The target is a LytTR family transcriptional regulator from Bacillota: MSCDDIVYFEKKGRQAVIHTISENFKANMTTEEIWKQLDDKVFAHIHVSYIINLGHIRAIDGDEVVMDNEERLLIARSHKQNLKEKHMEFVRRMV

The starting design is an 89-residue minibinder: SEELYQLHLRAGRRVLEVLKSRGYKNTDEGVAKYERLLERVRGTDYTPEMWTELYIDLIDRIIKKYLGYISRARIEKLARRVLAEEAPQ

Folding the sequences together gives this model.
Amino acid sequence: MSCDDIVYFEKKGRQAVIHTISENFKANMTTEEIWKQLDDKVFAHIHVSYIINLGHIRAIDGDEVVMDNEERLLIARSHKQNLKEKHMEFVRRMV
Amino acid sequence: SEELYQLHLRAGRRVLEVLKSRGYKNTDEGVAKYERLLERVRGTDYTPEMWTELYIDLIDRIIKKYLGYISRARIEKLARRVLAEEAPQ
């Protein structure tokens, strides 16, 4: 499984659920531990419960992000501007 | 939203057409890349200021990658002029 297949990480207590394009996996790691190992040019926190893959964003629609798998995830108010800025930078890097 | 997307799509296309008329090569490849990138942000609710920033940055990078060196200042001046001309009154 490559990082390109990961859509987002979801906090589940002391564990995390890895949401991929096809199926989900559980990890015996917190999302905080996972974050320390992720490329912050590719992934972003949008909520205490969610770390998303910037490459799988379909839209940023008000207080929600729409992911390529059609899931809508809440963007915490404090993360909204940072997400938009990181998304813009991600798009710039695709040139 | 959709209006800002369409505005910046037209503006970017026109910047590259202007450069084509000035003899720059690979402008078709530049337009194709610009269109693909803009499609990825079509549904995003950036502010008008963020749209302008993204448009100028993408055009600058596309020019440098596909067309050749033009200074950032010259690109920005052209891009802002074109955007102003495409914007509704």
């Amino acid at each position: 499984m490559s990082c390109d297949d990961i859509v987002y990480f979801e906090k589940k207590g002391r564990q995390a659920v890895i949401h991929t394009i096809s199926e989900n996996f559980k990890a015996n790691m917190t999302t905080e531990e996972i974050w320390k190992q992720l490329d912050d040019k590719v992934f972003a926190h949008i909520h205490v419960s969610y770390i998303i893959n910037l490459g799988h964003i379909r839209a940023i629609d008000g207080d929600e992000v729409v992911m390529d798998n059609e899931e809508r995830l809440l963007i915490a108010r404090s993360h909204k501007q940072n997400l938009k800025e990181k998304h813009m930078e991600f798009v710039r890097r695709m040139v | 939203s959709e209006e800002l997307y369409q505005l910046h799509l037209r503006a970017g296309r026109r910047v590259l057409e202007v450069l084509k008329s000035r003899g720059y090569k690979n402008t078709d490849e530049g337009v194709a890349k610009y269109e693909r990138l803009l499609e990825r942000v079509r549904g995003t609710d950036y502010t008008p200021e963020m749209w302008t920033e993204l448009y100028i940055d993408l055009i600058d990078r596309i020019i440098k990658k596909y067309l050749g060196y033009i200074s950032r200042a010259r690109i920005e001046k052209l891009a802002r002029r074109v955007l102003a001309e495409e914007a509704p009154q």

The site combines the target's C-terminal helix with a neighboring strand around Ile60. Binder helices 2 and 3 cover the target's hydrophobic Met88, Val91, Met94 and Val95 and its charged Arg92, while the loop between them reaches target Ile60 and Lys84. All structures and outcomes here are computed predictions, not measurements.

## Candidate 1

E53I+D57Q removes two acids from binder helix 3. Both form salt bridges with target Arg92, and Glu53 also rests against target Met88. With this change, binding is predicted to be far poorer than for the starting design, which remains the incumbent. No reliable pose emerges, so the loss of Arg92's charge partners is only a plausible cause.

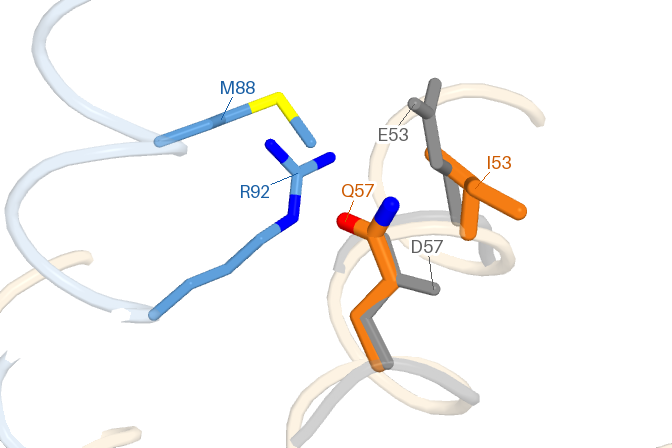
E53I+D57Q is laid onto the earlier pose near target Met88 and Arg92, with old side chains gray, new ones orange and target residues blue. Throughout, dashed lines are the polar contacts of just the one model drawn; the text counts only contacts that most of the models share.

## Candidate 2

L37K+L54H replaces binder Leu37, which touches target Val91, Met94 and Val95 from helix 2, and Leu54, which meets target Met88 from helix 3. Relative to the incumbent, the pair greatly weakens the predicted association. The binder cannot be placed with confidence, probably because polar side chains suit this hydrophobic surface poorly.

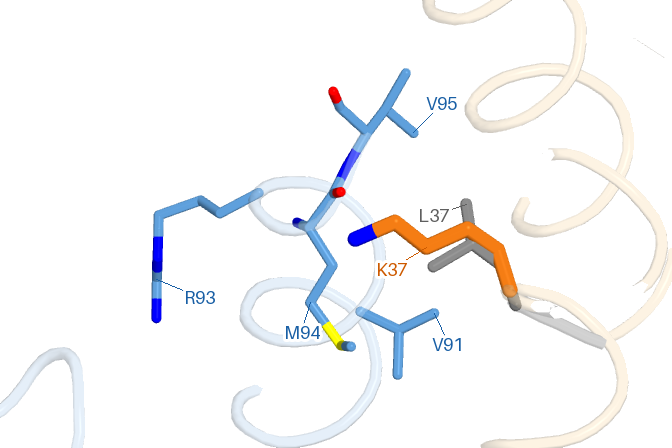
L37K is overlaid on the earlier pose beside target Val91, Met94 and Val95.

## Candidate 3

Y66D changes a helix 3 tyrosine that has no persistent contact with the target. Adding it to the binder is expected to make binding weaker. Asp66 makes no lasting contact either, and binder Leu58 loses its packing against target Arg92. The effect appears indirect, and the contacts do not establish its cause.

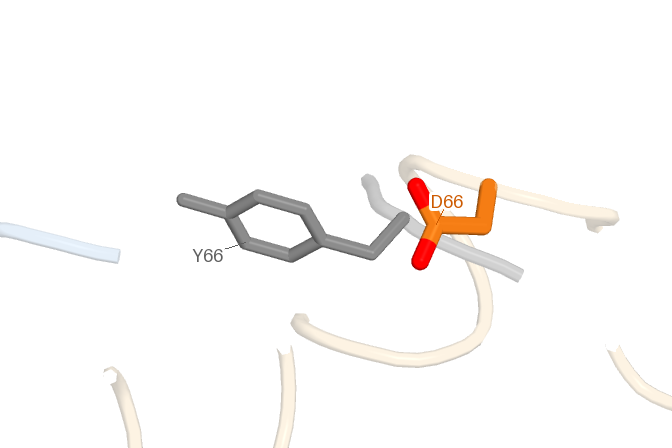
Y66D is shown with no target residue close enough to draw.

## Candidate 4

M50E+E53R alters helix 3, where Met50 lies against target Lys84 and Met88, and Glu53 touches target Met88 and pairs with Arg92. If both substitutions are made, binding is predicted to be better, and this candidate becomes the incumbent.

Binder Glu50 keeps the Met88 contact and adds a hydrogen bond to target Gln81 and a salt bridge to Lys84. Binder Arg53 pairs with target Glu85, and binder Asp45 with target Lys80. These gains may outweigh the like charges now near target Glu85 and Arg92, though neither substitution can be credited alone.

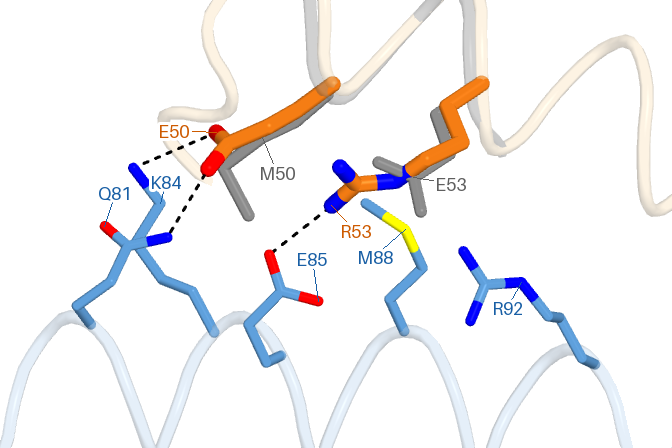
M50E+E53R is shown with target Gln81, Lys84, Glu85, Met88 and Arg92.

## Candidate 5

R40M+T44V replaces helix 2 Arg40, which touches target Met94 and hydrogen-bonds to the target's Gly55 backbone, and loop Thr44, which contacts target Ile60. The pair strengthens the modelled association and is carried forward.

Binder Met40 spreads across target Phe90, Val91 and Met94, Val44 stays against Ile60, and binder Gly43 gains a backbone hydrogen bond to that same residue. Broader hydrophobic coverage and closer pairing with the strand could both contribute.

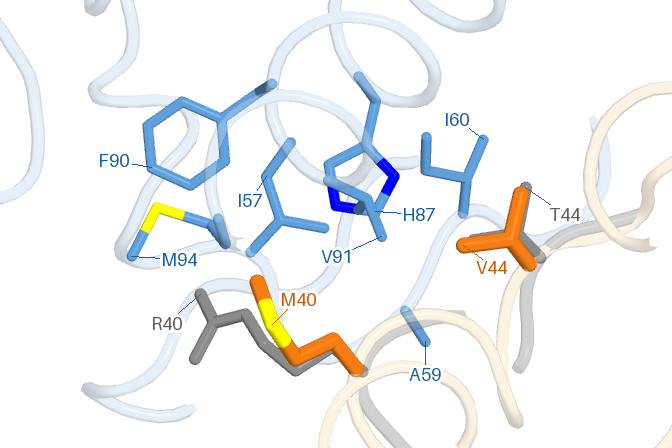
R40M+T44V is shown with target Ile60, Phe90, Val91 and Met94.

## Candidate 6

M40Y+Y46V changes that methionine, on target Phe90, Val91 and Met94, together with loop Tyr46. The tyrosine packs against target Lys84 and Met88 and hydrogen-bonds to His87 and the Met88 backbone. The pair is expected to make binding weaker. Binder Tyr40 gains a backbone hydrogen bond to His87 but packs only against Met94, and Val46 reaches only Met88. Both backbone bonds to target Ile60 disappear, suggesting a displaced loop.

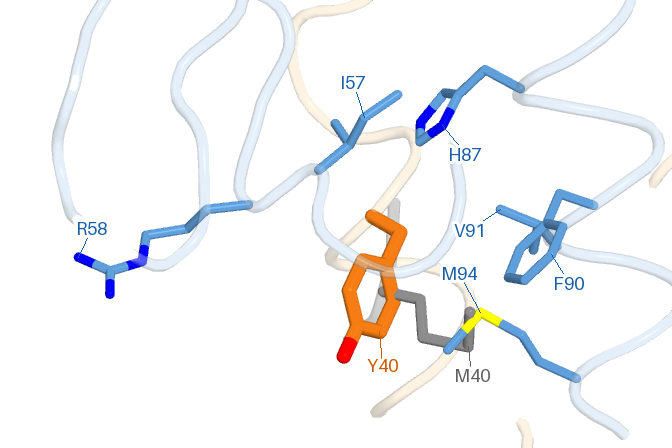
M40Y is shown with target His87, Phe90, Val91 and Met94.

## Candidate 7

L37F puts an aromatic ring in place of the helix 2 leucine that contacts target Val91, Met94 and Val95. Binding is predicted to be much poorer. Phe37 loses Val91, and binder Lys33 releases Met94 and Val95. Hydrophobicity alone seems insufficient here, since the bulkier ring probably fits badly against the target's end.

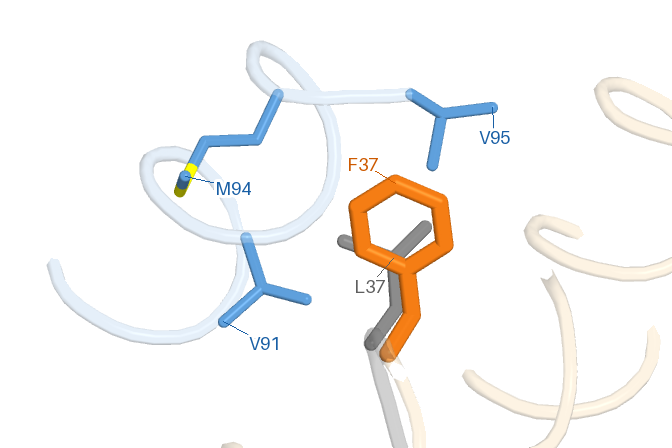
L37F is shown with target Val91, Met94 and Val95.

## Candidate 8

Y46M replaces the loop tyrosine that engages target Lys84, His87 and Met88. Relative to the incumbent, it weakens the computed association. Met46 retains only packing with Met88, and the loop again loses both backbone bonds to target Ile60. The resemblance to the Val46 candidate suggests that tyrosine's ring and hydrogen bonds help hold the loop against the strand.

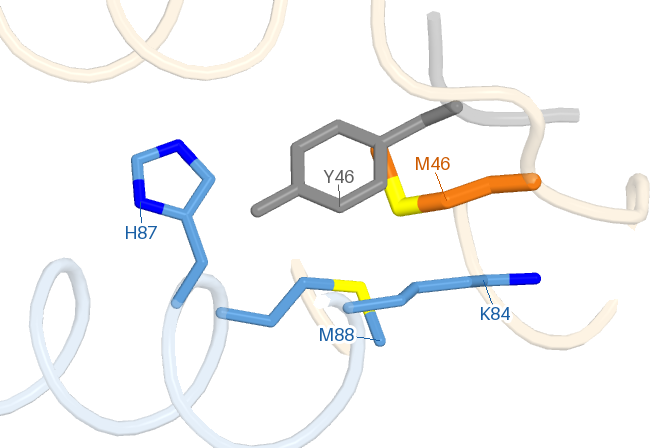
Y46M is shown with target Lys84, His87 and Met88.

## Candidate 9

L54K introduces a charge where helix 3 Leu54 meets target Met88. It is expected to make binding much weaker. Lys54 still touches Met88, but binder Tyr46 loses its hold on that residue and binder Glu50 loses its bond to target Gln81. Accommodating a charge in this nonpolar patch probably disturbs the neighbors.

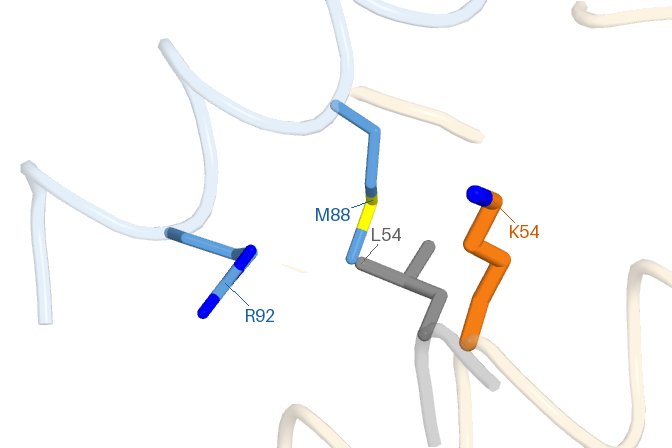
L54K is shown with target Met88 and Arg92.

## Candidate 10

E50K+R61D reverses two charges on helix 3. Glu50 contacts target Gln81, Lys84 and Met88, while Arg61 bonds to the target's Arg92 backbone and lies against Arg92 and Val95. With both reversals, binding is predicted to be poorer. Binder Asp61 gains a salt bridge to Arg92, but Lys50 keeps only Met88, and the binder loop loses contacts with target Lys80 and Lys84. The new bridge apparently cannot offset these losses.

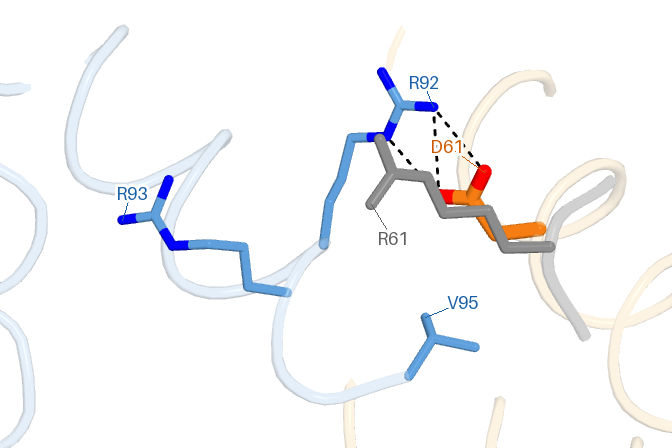
R61D is shown with target Arg92, Arg93 and Val95.

## Candidate 11

Y46W+D57E enlarges loop Tyr46, which contacts target Lys84, His87 and Met88, and lengthens helix 3 Asp57, the partner of target Arg92. The pair sharply weakens the modelled association. Trp46 preserves the packing without the hydrogen bonds, Glu57 touches Arg92 without a salt bridge, and binder Asp45 loses its bridge to Lys84. Even chemically similar replacements seem to upset the geometry of these polar contacts.

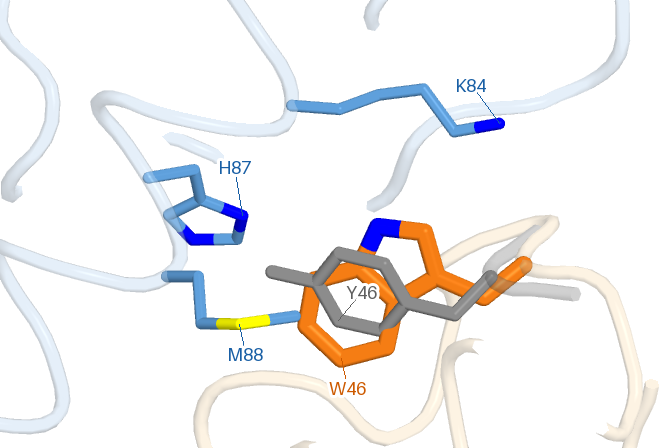
Y46W is shown with target Lys84, His87 and Met88.

## Candidate 12

D45N+R61Q neutralizes two binder residues. Loop Asp45 forms salt bridges with target Lys80 and Lys84 and hydrogen bonds with the Ile60 and Gly62 backbones, while Arg61 contacts target Arg92 and Val95. The pair is expected to make binding far weaker. Gln61 preserves the arginine's hydrogen bond and packing, whereas Asn45 keeps only a backbone bond to Lys84. The contacts point toward position 45, although this pair alone cannot separate the effects.

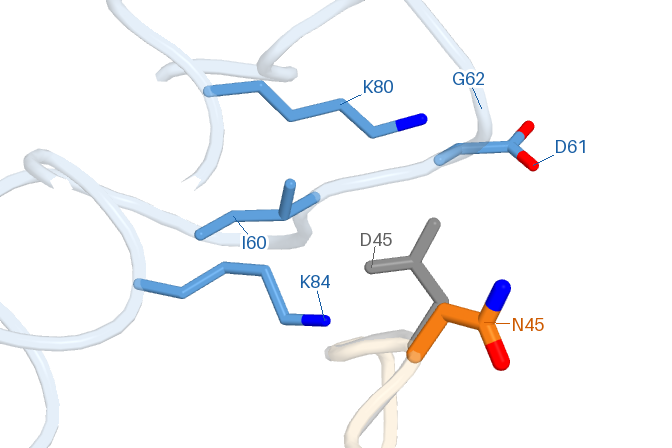
D45N is shown with target Ile60, Gly62, Lys80 and Lys84.

## Candidate 13

M40Y+G43M changes binder Met40, on target Phe90, Val91 and Met94, and loop Gly43, whose backbone bonds to target Ile60. Binding is predicted to be comparable, so the incumbent stays. Tyr40 retains the packing and bonds to the backbone of target Leu54, while Met43 reaches target Ala59. Binder Tyr46 loses its bond to the target's Met88 backbone, which may offset these gains.

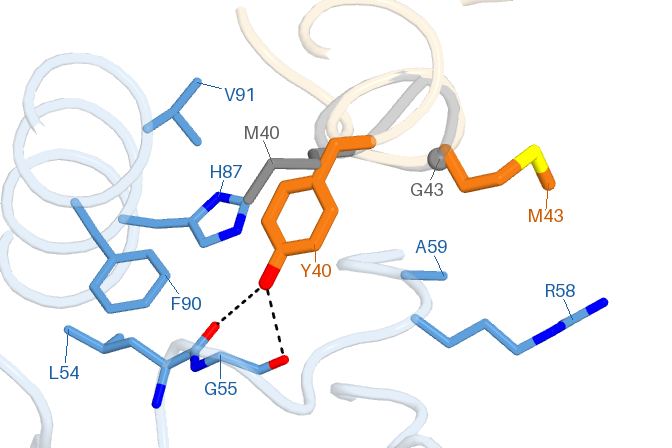
M40Y+G43M is shown with target Leu54, Ala59, Phe90 and Val91.

## Candidate 14

T47N+L58I alters loop Thr47, which grazes target Lys84, and helix 3 Leu58, which sits against target Val91 and Arg92. Relative to the incumbent, the pair greatly weakens the predicted association. Asn47 remains peripheral, Ile58 only brushes target Val91 and Val95, and binder Ile62 loses Val95. Isoleucine's branch near the backbone may spoil the packing, though a role for Asn47 is not excluded.

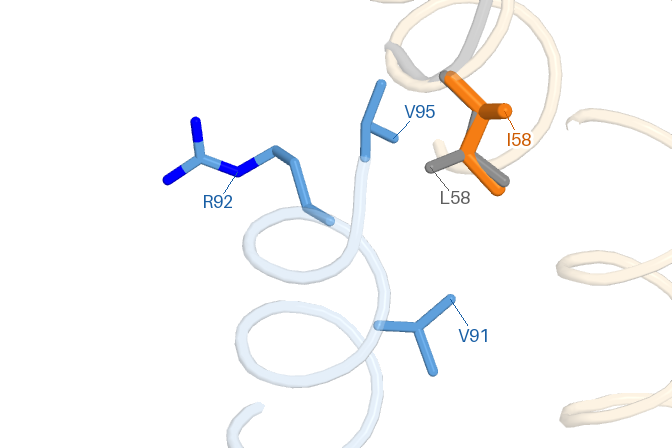
L58I is shown with target Val91, Arg92 and Val95.

## Candidate 15

G43Y adds a large side chain at the loop glycine that meets target Ile60 through its backbone. It is expected to make binding tighter, and the candidate becomes the incumbent. Tyr43 keeps the backbone bond and packs against target Ala59, probably covering more of the strand. Methionine reaches Ala59 too, without a net gain alongside M40Y, so either the ring fits better or that second substitution masks a benefit.

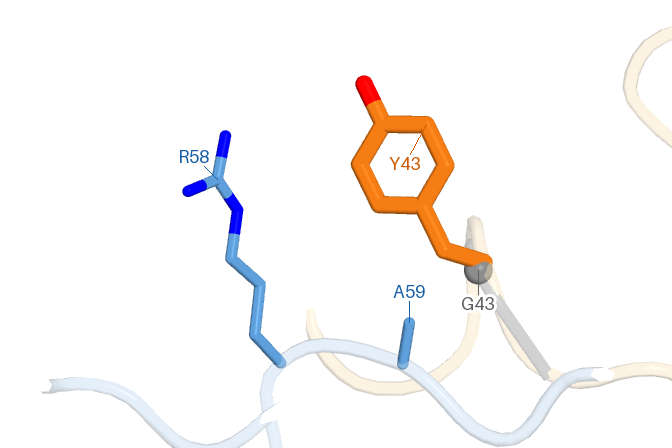
G43Y is shown with target Arg58 and Ala59.

## Candidate 16

E50M restores the original methionine where binder Glu50 contacts target Gln81, Lys84 and Met88. Binding is predicted to be comparable, and Glu50 is retained. Met50 packs against Lys84 and Met88, while binder Asp45 loses its bridge to target Lys80. Nonpolar packing appears able to stand in for glutamate's polar bonds.

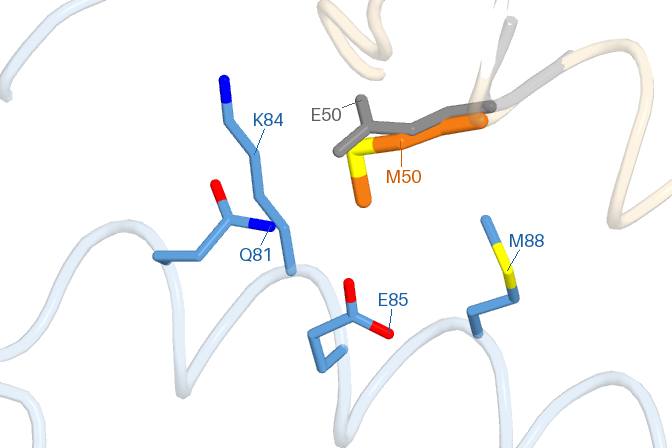
E50M is shown with target Gln81, Lys84, Glu85 and Met88.

## Candidate 17

D57Y+L58Y replaces binder Asp57, paired with target Arg92, and Leu58, against target Val91 and Arg92. The pair weakens the computed association. Both tyrosines pack along the target helix, with Tyr57 hydrogen-bonding to its Glu89 and Tyr58 to its Met88 backbone. However, binder Lys33 and Leu37 lose contacts with target Met94, and binder Met40 with target Phe90. Extra bulk on helix 3 may lever helix 2 away.

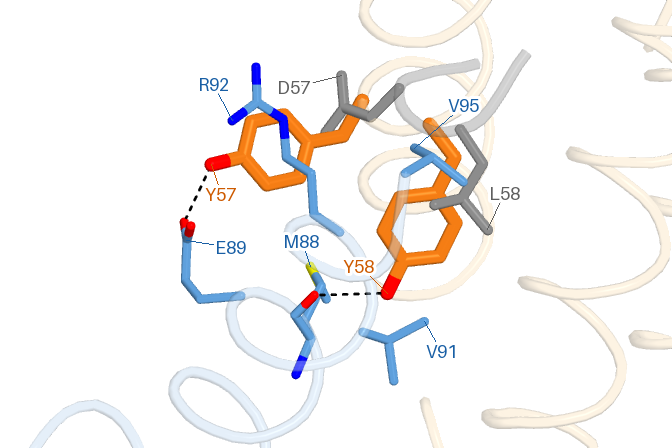
D57Y+L58Y is shown with target Met88, Glu89, Val91 and Arg92.

## Candidate 18

R53L replaces helix 3 Arg53, which in the incumbent lies near the like charge of target Arg92 and no longer pairs with target Glu85. The substitution is expected to leave binding about the same and is not kept. Leu53 only skims target Met88, suggesting that neither side chain contributes much in this setting.

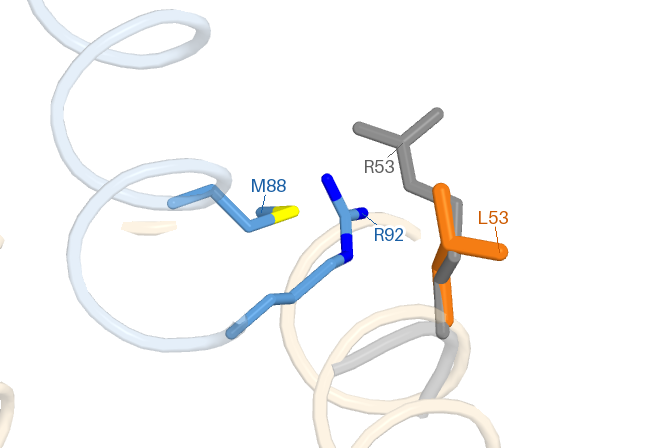
R53L is shown with target Met88 and Arg92.

## Candidate 19

R61Q alone removes the charge from the helix 3 residue that bonds to the target's Arg92 backbone and touches Arg92 and Val95. Binding is predicted to be comparable, and the incumbent stands. Gln61 reproduces these contacts, so the positive charge appears dispensable. This supports D45N as the main liability in candidate 12.

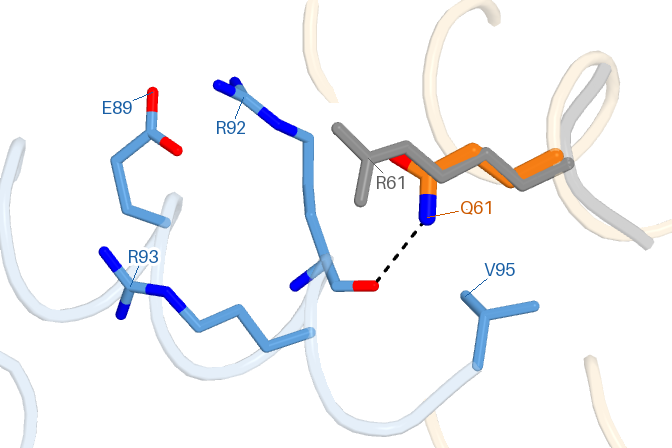
R61Q is shown with target Glu89, Arg92, Arg93 and Val95.

## Final design and target preferences

The best design carries R40M+G43Y+T44V+M50E+E53R. Its interface is modelled with confidence, and its predicted binding is far better than that of the starting design.

Its sequence is: SEELYQLHLRAGRRVLEVLKSRGYKNTDEGVAKYERLLEMVRYVDYTPEEWTRLYIDLIDRIIKKYLGYISRARIEKLARRVLAEEAPQ

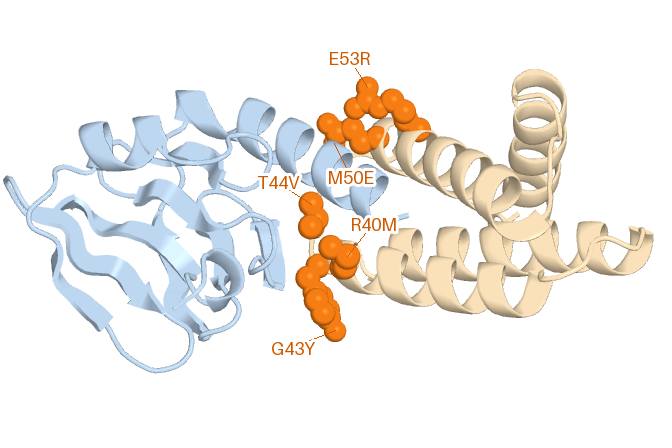
The final complex shows the target in pale blue and the binder in pale orange, with side chains that differ from the start as orange spheres.

The predictions favor a binder loop that pairs its backbone with target Ile60. Binder Asp45 supplies an acid for target Lys80 and Lys84, and binder Tyr46 combines packing with a hydrogen bond to target His87. Every candidate that replaces either fares worse. Tyrosine at binder position 43 adds useful coverage of target Ala59.

Along the target's C-terminal helix, the predictions favor closely fitting nonpolar side chains: leucines at binder positions 37, 54 and 58, and Met40, whose benefit is seen together with loop Val44. They also favor keeping binder Asp57 opposite target Arg92, although it is never changed alone. Other binder positions are more tolerant, accepting glutamate or methionine at 50, arginine or leucine at 53, and arginine or glutamine at 61. The changes to avoid, on these predictions, are charges within the hydrophobic patch, bulkier or differently branched replacements for the leucines, and substitutions that pull the loop off the target strand.